Nanobody variants against a HEPN domain-containing protein, edit by edit

The target is a HEPN domain-containing protein from Nitrobacteraceae, and the binder is a nanobody.

Target sequence: MADLNYVWEKFSTAIYSLAGNGPMRERLRSAYLSFHPVRIADFDDDPEMQADYREIMDRLTAWSEGYPGEGKVPSTLRQMNDEEADEVADLIIDFCFSVARARIEQARNSRT
Starting nanobody: QVQLQESGGGLVQPGGSLRLSCAASGFALIKHRNRWYRQAPGEEREFVAFIGSRTDLTNYADSVKGRFTISRDNGKNTLYLQMNSLKPEDTAVYFCVAHLKFFNYSWGQGTQVTVSS

Predicted structure:
Amino acid sequence: MADLNYVWEKFSTAIYSLAGNGPMRERLRSAYLSFHPVRIADFDDDPEMQADYREIMDRLTAWSEGYPGEGKVPSTLRQMNDEEADEVADLIIDFCFSVARARIEQARNSRT
Amino acid sequence: QVQLQESGGGLVQPGGSLRLSCAASGFALIKHRNRWYRQAPGEEREFVAFIGSRTDLTNYADSVKGRFTISRDNGKNTLYLQMNSLKPEDTAVYFCVAHLKFFNYSWGQGTQVTVSS
């Protein structure tokens, strides 16, 4: 069973980073630091949310490390253009709403 | 202006195959997440398959894994669903969907797939 409260905490915090100041790539870096502990297994019982989360991570890890030890996410963010960064921000925001909806459904189903 | 049109549905025997197509106009499919959903009479709409924006990431509902394949031809701006080993429980209206932004989704009109002897 997914721990949607944990996922909600991480992604809702990420939204504050996206709503901040500065270039979108820098805001995406901060947002990622909020949700990077979330794992795909947190969505085992929801293949649609699983797909959305995997899409975010695929976009954030699209590039190989540019330099040794740089890491895929920093390397990918350094190489994004503004359009791509805006698109990834949109994916994160959409996913946060999906988590909120799923939390409501989970709460309803647990009241048996 | 933004439109999706499904085709390729029909009647097929159990164990058969169909390929659904979804032609997009007014936008580029590759820039958006694309999905197939299905809805049987009297049931809620069910997720079937996903293909990611700008990537070849795919995901499937458990009920169709190994039998269905989602793909996209960017040159034709067309989304596909290859359906193999069809079962009676696959009978439904199938919809293609592009997730444009936030709550803005573009839906096709649907194409009927009927699996019956």
């Amino acid at each position: 069973m997914a721990d949607l409260n944990y996922v909600w905490e991480k992604f809702s915090t990420a939204i504050y980073s996206l709503a901040g100041n500065g270039p979108m790539r820098e805001r995406l870096r901060s947002a990622y630091l909020s949700f990077h502990p979330v794992r795909i297994a947190d969505f085992d019982d929801d293949p649609e949310m699983q797909a959305d989360y995997r899409e975010i991570m695929d976009r954030l890890t699209a590039w190989s490390e540019g330099y040794p030890g740089e890491g895929k996410v920093p390397s990918t963010l350094r190489q994004m253009n503004d359009e791509e960064a805006d698109e990834v921000a949109d994916l994160i925001i959409d996913f946060c709403f999906s988590v909120a909806r799923a939390r409501i459904e989970q709460a309803r189903n647990s009241r048996t | 202006q933004v439109q999706l049109q499904e085709s390729g549905g029909g009647l097929v025997q159990p164990g058969g195959s169909l390929r659904l197509s979804c032609a997009a106009s007014g936008f580029a499919l590759i820039k958006h997440r694309n999905r197939w959903y299905r809805q049987a009479p009297g049931e809620e709409r069910e997720f079937v398959a996903f293909i990611g924006s700008r990537t070849d990431l795919t995901n499937y509902a458990d009920s169709v894994k190994g039998r269905f394949t989602i793909s996209r031809d960017n040159g034709k701006n067309t989304l596909y669903l290859q359906m193999n080993s069809l079962k009676p429980e696959d009978t439904a209206v199938y919809f293609c969907v592009a997730h444009l932004k936030f709550f803005n989704y573009s839906w096709g009109q649907g194409t009927q797939v009927t699996v019956s002897s």

Treat every statement about binding here as a prediction, because the structures and the outcomes are all computed and none is measured. Residues are numbered sequentially along each chain, not by an antibody numbering scheme.

The first variant carries p.Arg35His, p.Phe50His and p.Lys101Tyr, one edit in each of the three binding loops. It is predicted to bind far worse than the starting design, which remains the parent. In the parent, Arg35 in the first loop forms salt bridges with the target's Glu48 and Asp52, Phe50 in the second loop packs against Ala51, and Lys101 in the third loop pairs with Asp90. The model settles on no reliable placement for the variant, so its new contacts can't be read. One likely factor is charge: histidine is mostly neutral at ordinary pH and makes a poorer partner for two acids than arginine does.

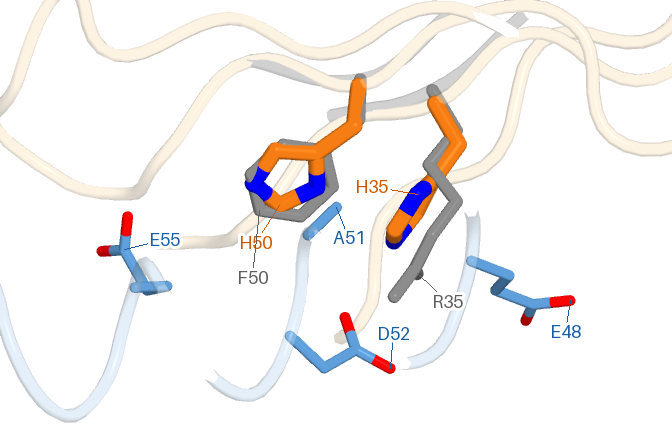
Close-up of p.Arg35His and p.Phe50His near the target's Glu48, Ala51, Asp52 and Glu55, with the old side chains in gray, the new ones in orange and the target in blue. Dashes in these pictures mark polar contacts in a single prediction; the text counts only contacts that most of the models share.

The next variant combines p.Gly52Arg, p.Ser53Asn and p.Phe102Met. It ranks far lower than the parent, so none of the three is kept. Gly52 makes only slight contact with the target's Glu55. Its neighbor Ser53 hydrogen-bonds to Glu55 through both backbone and side chain, and its side chain also reaches Arg59. Phe102 packs on Asp90 and Ile93, while its backbone bonds to Asp94. The interface is again unresolved in the model. Perhaps a long arginine is simply too bulky where the parent has a glycine, but the three edits can't be separated.

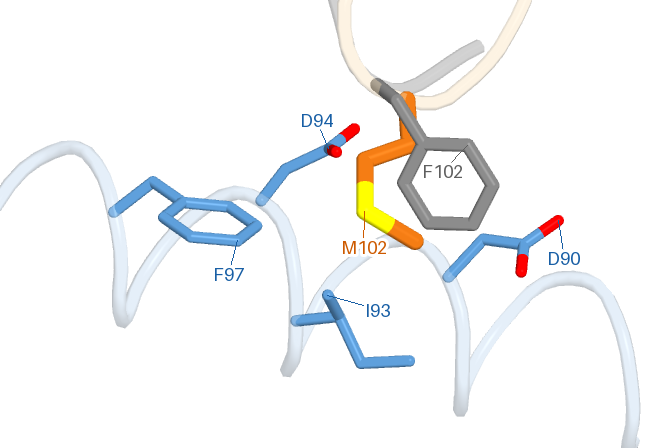
Close-up of p.Phe102Met, with the variant laid onto the earlier design's pose, near the target's Asp90, Ile93, Asp94 and Phe97.

Now take p.Thr55Tyr, p.Leu57Pro and p.His99Lys together. This variant is also predicted to bind far more weakly, and the parent is unchanged. Thr55 hydrogen-bonds to the target's Glu55, Leu57 packs on Arg54 and Glu55, and His99 both bonds to and packs on Asp94. No dependable pose shows what replaces these contacts. A lysine near Asp94 looks reasonable on charge alone, so the suspicion falls more on the two second-loop edits, where a bulky ring and a rigid proline replace smaller or more flexible residues.

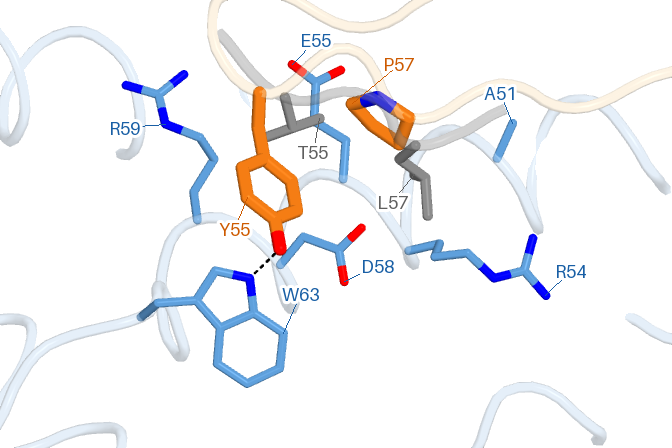
Close-up of p.Thr55Tyr and p.Leu57Pro near the target's Ala51, Arg54, Glu55, Asp58, Arg59 and Trp63.

The following variant has p.Lys31Asp, p.Phe50Leu and p.Ser53Arg. It ranks lower than the parent, though not by as much as the previous ones, and is not carried forward. Lys31 in the first loop has a salt bridge with the target's Glu83, Phe50 covers Ala51, and Ser53 holds Glu55 and Arg59. The variant's own contacts are not resolved. An inference from charge is that Asp31 would face Glu83 as like against like, giving up an attraction for a repulsion.

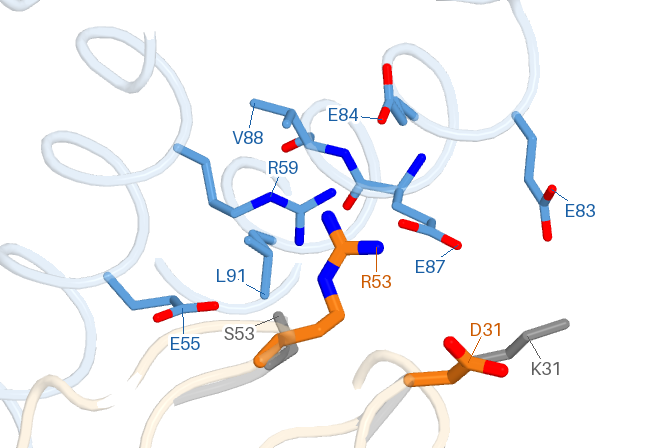
Close-up of p.Lys31Asp and p.Ser53Arg, with the variant laid onto the earlier design's pose, near the target's Glu55, Arg59, Glu83, Glu84, Glu87, Val88 and Leu91.

With p.Arg33Ser, p.Ser53Tyr and p.Phe102Lys, the variant is predicted to bind about as well as the parent, which stays in place. Arg33, in the first loop, starts with salt bridges to the target's Asp52 and Asp94; Ser33 keeps only a hydrogen bond and packing at Glu55. Tyr53 packs on Arg59, and its backbone now bonds to Asp58. Lys102 still packs on Asp90 but loses the backbone bond to Asp94. The whole pose shifts: Arg54 of the binder loses its salt bridges to Glu83 and Glu87, while Arg35 gains one to Glu55. The level result probably reflects losses and gains that roughly cancel.

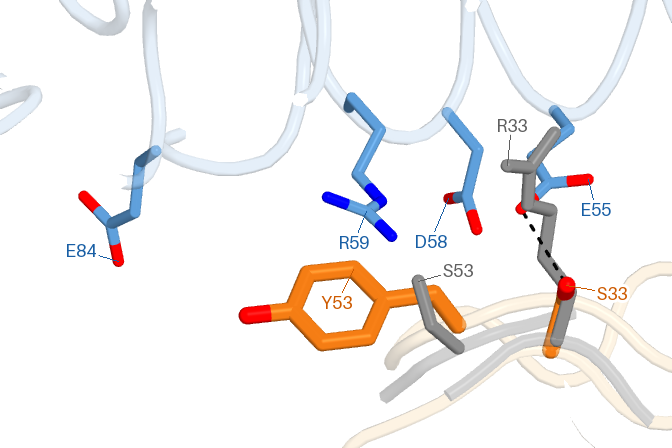
Close-up of p.Arg33Ser and p.Ser53Tyr, with the old binder laid onto the new pose, near the target's Glu55, Asp58, Arg59 and Glu84.

Next come p.Arg33Pro, p.Leu57Ser and p.Lys101Trp. This variant is predicted to bind far better, and all three edits go into the new parent. Pro33 gives up both salt bridges and keeps only its packing on the target's Glu55. Ser57 trades the packing of leucine for a hydrogen bond to Asp58. Trp101 loses lysine's salt bridge to Asp90 but spreads over Glu87, Asp90 and Leu91, and hydrogen-bonds to Glu87. That broad aromatic surface is a plausible source of the gain, though the edits arrive together and none can be credited alone.

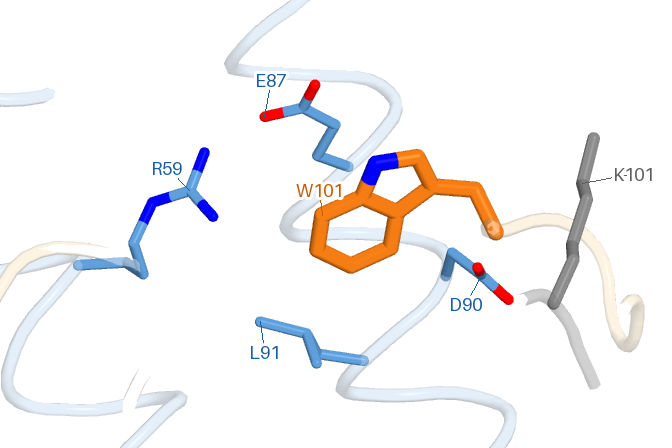
Close-up of p.Lys101Trp near the target's Arg59, Glu87, Asp90 and Leu91.

On this new parent, a variant tries p.Arg54Tyr, p.His99Arg and p.Phe102Lys. It ranks about level, so the parent stands. Arg54 of the binder sits close to the target's Arg59, a like charge, but also has a salt bridge with Glu87. Tyr54 drops both and packs on Arg59 and Ala62. Arg99 adds salt bridges to Asp90 and Asp94, where histidine had a hydrogen bond to Asp90. Lys102 loses the packing on Asp86 but keeps its backbone bond to Asp90. The contacts look favorable on the whole, and they don't explain why the prediction fails to improve.

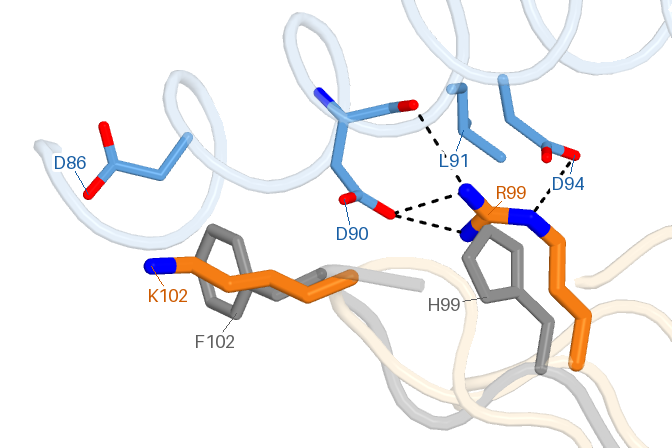
Close-up of p.His99Arg and p.Phe102Lys near the target's Asp86, Asp90, Leu91 and Asp94.

The variant with p.Phe50Leu, p.Ser53Asp and p.Phe102Met is predicted to bind far more weakly than the parent and is dropped. Phe50 now packs on both Ala51 and Glu55 of the target, Ser53 still bonds to Glu55 and Arg59, and Phe102 touches Asp86 and bonds to Asp90 through its backbone. The model can't place the variant with confidence. Asp53 puts a negative charge beside Glu55, which would be expected to repel, even with Arg59 nearby.

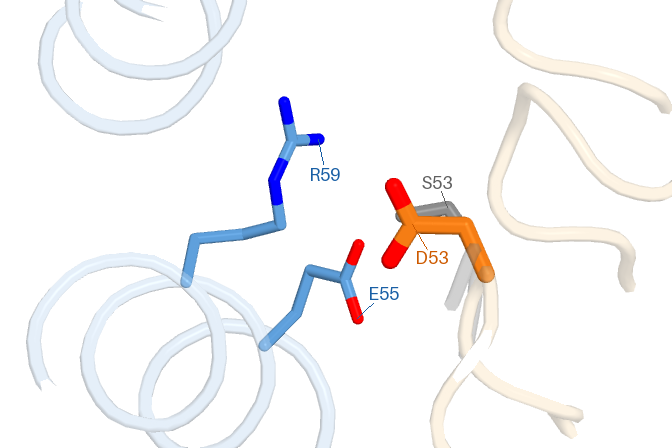
Close-up of p.Ser53Asp, with the variant laid onto the earlier design's pose, near the target's Glu55 and Arg59.

Another variant brings p.Gly52Pro, p.Ser53Leu and p.Phe102Gln. It too ranks far lower, and the parent is kept. The same parent contacts are at stake: the slight touch of Gly52 on the target's Glu55, the polar hold of Ser53 on Glu55 and Arg59, and the contacts of Phe102 with Asp86 and Asp90. Their replacements can't be read from an unsettled pose. Leu53 has no polar group in its side chain, so it can't replace the serine's side-chain hydrogen bonds, which may be part of the problem.

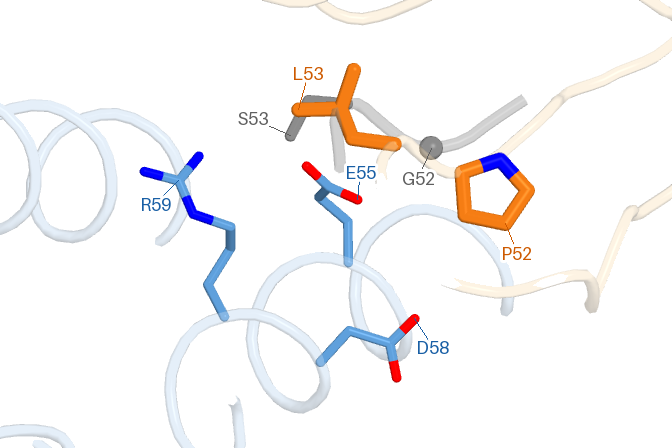
Close-up of p.Gly52Pro and p.Ser53Leu, with the variant laid onto the earlier design's pose, near the target's Glu55, Asp58 and Arg59.

Two of the earlier edits return in p.Arg35Lys, p.Arg54Tyr and p.Phe102Lys. This variant is predicted to bind better, and it becomes the parent with all three edits. Lys35 has salt bridges with both Glu48 and Asp52 of the target, whereas Arg35 had only the one to Asp52 in this parent. Tyr54 packs on Arg59 and Lys102 keeps its backbone bond to Asp90. Trp101 also gains packing on Arg59. Removing the arginine that sat close to Arg59 may help, since like charges repel, but the same swap ranked level in other company.

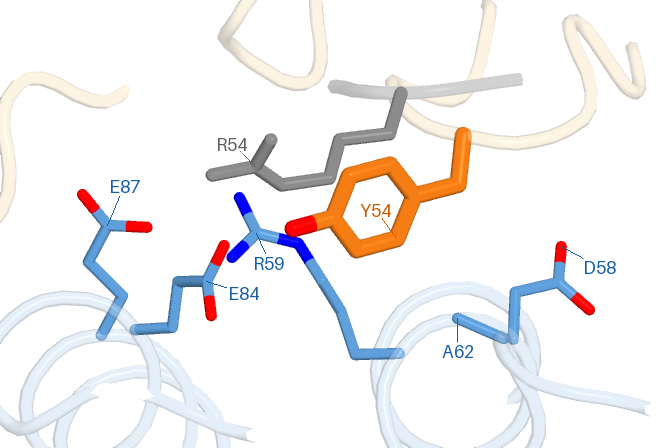
Close-up of p.Arg54Tyr near the target's Asp58, Arg59, Ala62, Glu84 and Glu87.

Then come p.Asn34Met, p.Phe50Trp and p.His99Arg. The variant ranks higher than the parent, and its three edits are carried forward. Position 34 in the first loop has no steady target contact before or after, so the contacts say nothing about what methionine does. Trp50 extends the packing from Ala51 to Arg54 and Glu55 of the target and adds a hydrogen bond to Glu55. Arg99 forms salt bridges with Asp90 and Asp94 and packs on Leu91. The likeliest reading is that a positive charge between two acids suits this spot, with the larger ring at position 50 possibly contributing.

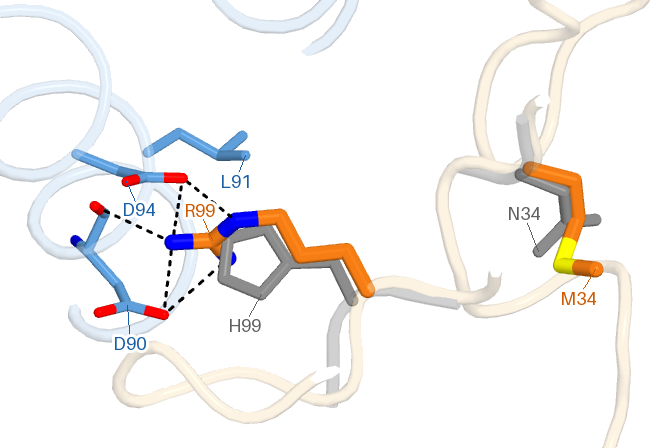
Close-up of p.Asn34Met and p.His99Arg near the target's Asp90, Leu91 and Asp94.

The next variant enlarges three side chains with p.Tyr54Trp, p.Asn59Phe and p.Phe103Trp. It is predicted to bind worse, and the parent remains. Trp54 packs on the target's Arg59 just as tyrosine did. Asn59, at the edge of the second loop, bonds to the backbone of Pro47 and to Gln50; Phe59 loses both and packs on Ile40, Gln50, Ala51 and Arg54 instead. Trp103 keeps Ile93 and Asp94 but loses Phe97. The extra greasy surface at position 59 probably doesn't repay the lost hydrogen bonds.

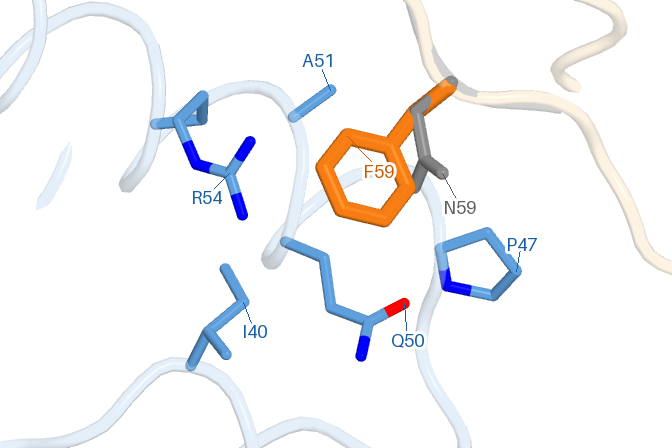
Close-up of p.Asn59Phe near the target's Ile40, Pro47, Gln50, Ala51 and Arg54.

A variant with p.Trp50Phe, p.Gly52Ala and p.Ser57Leu restores the original residues at positions 50 and 57. It ranks far lower, and nothing is carried over. In the parent, Trp50 covers the target's Ala51, Arg54 and Glu55, and Ser57 bonds to Asp58. The variant has no trustworthy pose to compare. Phenylalanine and leucine both lack the polar groups that make those hydrogen bonds, which fits the drop, but Ala52 can't be ruled out as a cause.

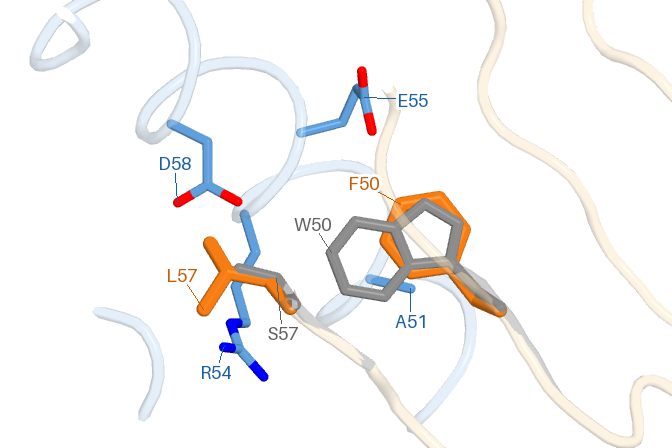
Close-up of p.Trp50Phe and p.Ser57Leu, with the variant laid onto the earlier design's pose, near the target's Ala51, Arg54, Glu55 and Asp58.

Consider p.Ser53Thr, p.Ser57Leu and p.Trp101Asn. This variant is predicted to bind more weakly than the parent, which holds its place. Thr53 keeps its bonds to the target's Glu55 and gains a backbone bond to Asp58, but loses Arg59. Leu57 has no steady contact, so the bond to Asp58 is gone. Asn101 also touches nothing steadily, where Trp101 packed on Arg59, Glu87, Asp90 and Leu91. Arg99 loses its hold on Asp90 as well. The small polar asparagine probably can't fill the space the tryptophan covered.

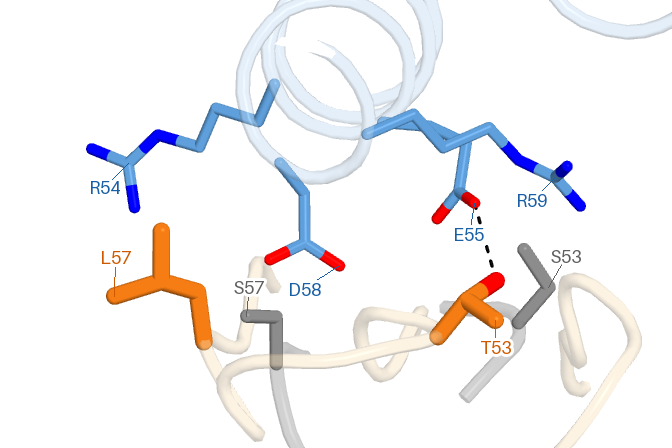
Close-up of p.Ser53Thr and p.Ser57Leu near the target's Arg54, Glu55, Asp58 and Arg59.

In p.Lys35Asn, p.Gly52Ser and p.Tyr105Val, the edits are spread over all three loops. The variant ranks far below the parent and is set aside. Asn35 loses both salt bridges, to the target's Glu48 and Asp52. Val105 loses the hydrogen bond Tyr105 makes to Asp94. Ser52 does gain a bond to Asp58, but Ser57 gives up its own bond there. Losing the positive charge at position 35 is a likely part of the cost, as neutral asparagine can't form a salt bridge.

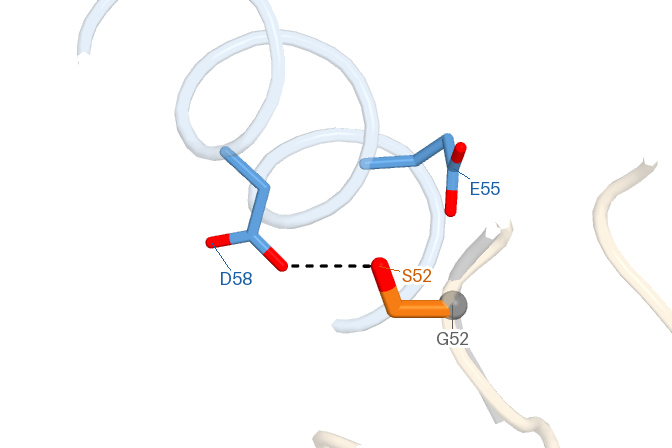
Close-up of p.Gly52Ser near the target's Glu55 and Asp58.

The variant with p.Gly52Glu, p.Ser53Thr and p.Tyr54Asp changes three neighbors in the second loop. It is predicted to bind far worse, so the parent is retained. That parent has Gly52 just grazing the target's Glu55, Ser53 bonding to Glu55 and Arg59, and Tyr54 packing on Arg59. No confident contacts emerge for the replacements. Glu52 would sit near Glu55, and repulsion between the two acids is a reasonable guess at part of the loss.

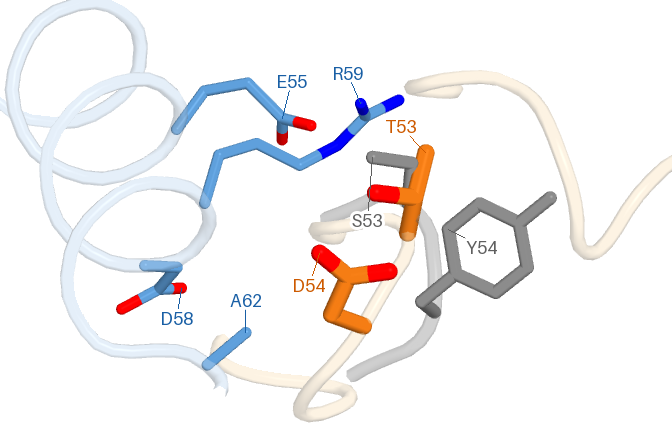
Close-up of p.Gly52Glu's neighbors p.Ser53Thr and p.Tyr54Asp, with the variant laid onto the earlier design's pose, near the target's Glu55, Asp58, Arg59 and Ala62.

The best design overall is therefore the parent that emerged with p.Asn34Met, p.Phe50Trp and p.His99Arg. It also carries p.Arg33Pro, p.Arg35Lys, p.Arg54Tyr, p.Leu57Ser, p.Lys101Trp and p.Phe102Lys, and it is predicted to bind far better than the starting nanobody.

Final sequence: QVQLQESGGGLVQPGGSLRLSCAASGFALIKHPMKWYRQAPGEEREFVAWIGSYTDSTNYADSVKGRFTISRDNGKNTLYLQMNSLKPEDTAVYFCVARLWKFNYSWGQGTQVTVSS

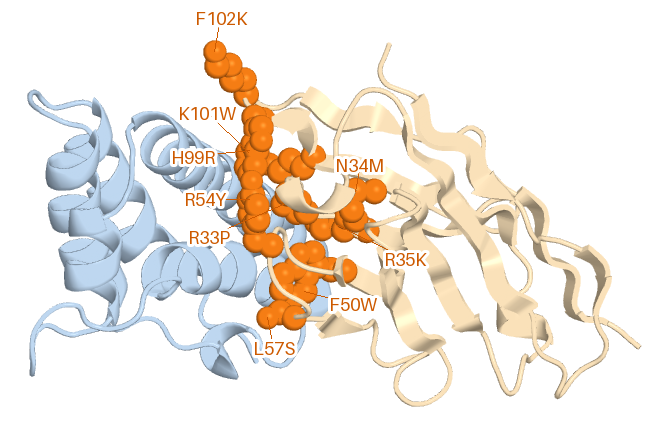
The whole final complex, with the target in pale blue, the binder in pale orange and the side chains that differ from the start shown as orange spheres.

What the predictions favor against this target is a binder that answers an acidic, helical surface with a few well-placed positive charges and broad aromatic rings. Position 35 wants a positive charge for Glu48 and Asp52: lysine is in the best design, while histidine and asparagine both appear in much weaker variants. Position 99 suits arginine, between Asp90 and Asp94, although that edit ranked level in one combination. Position 101 favors tryptophan over Glu87, Asp90 and Leu91, and position 50 favors tryptophan over Ala51, Arg54 and Glu55. Tyrosine at position 54 packs on Arg59 without adding a like charge.

Small polar residues matter too. Keep serine at 53 for Glu55 and Arg59, serine at 57 for Asp58, and asparagine at 59 for Pro47 and Gln50. Leave glycine at 52, since all five replacements tried there came in variants predicted to be far weaker. Be wary of acids facing Glu55 or Glu83, and of trading hydrogen bonds for greasy bulk in the second loop. Because the edits always came in threes, these are well-supported hints about single positions, not proofs.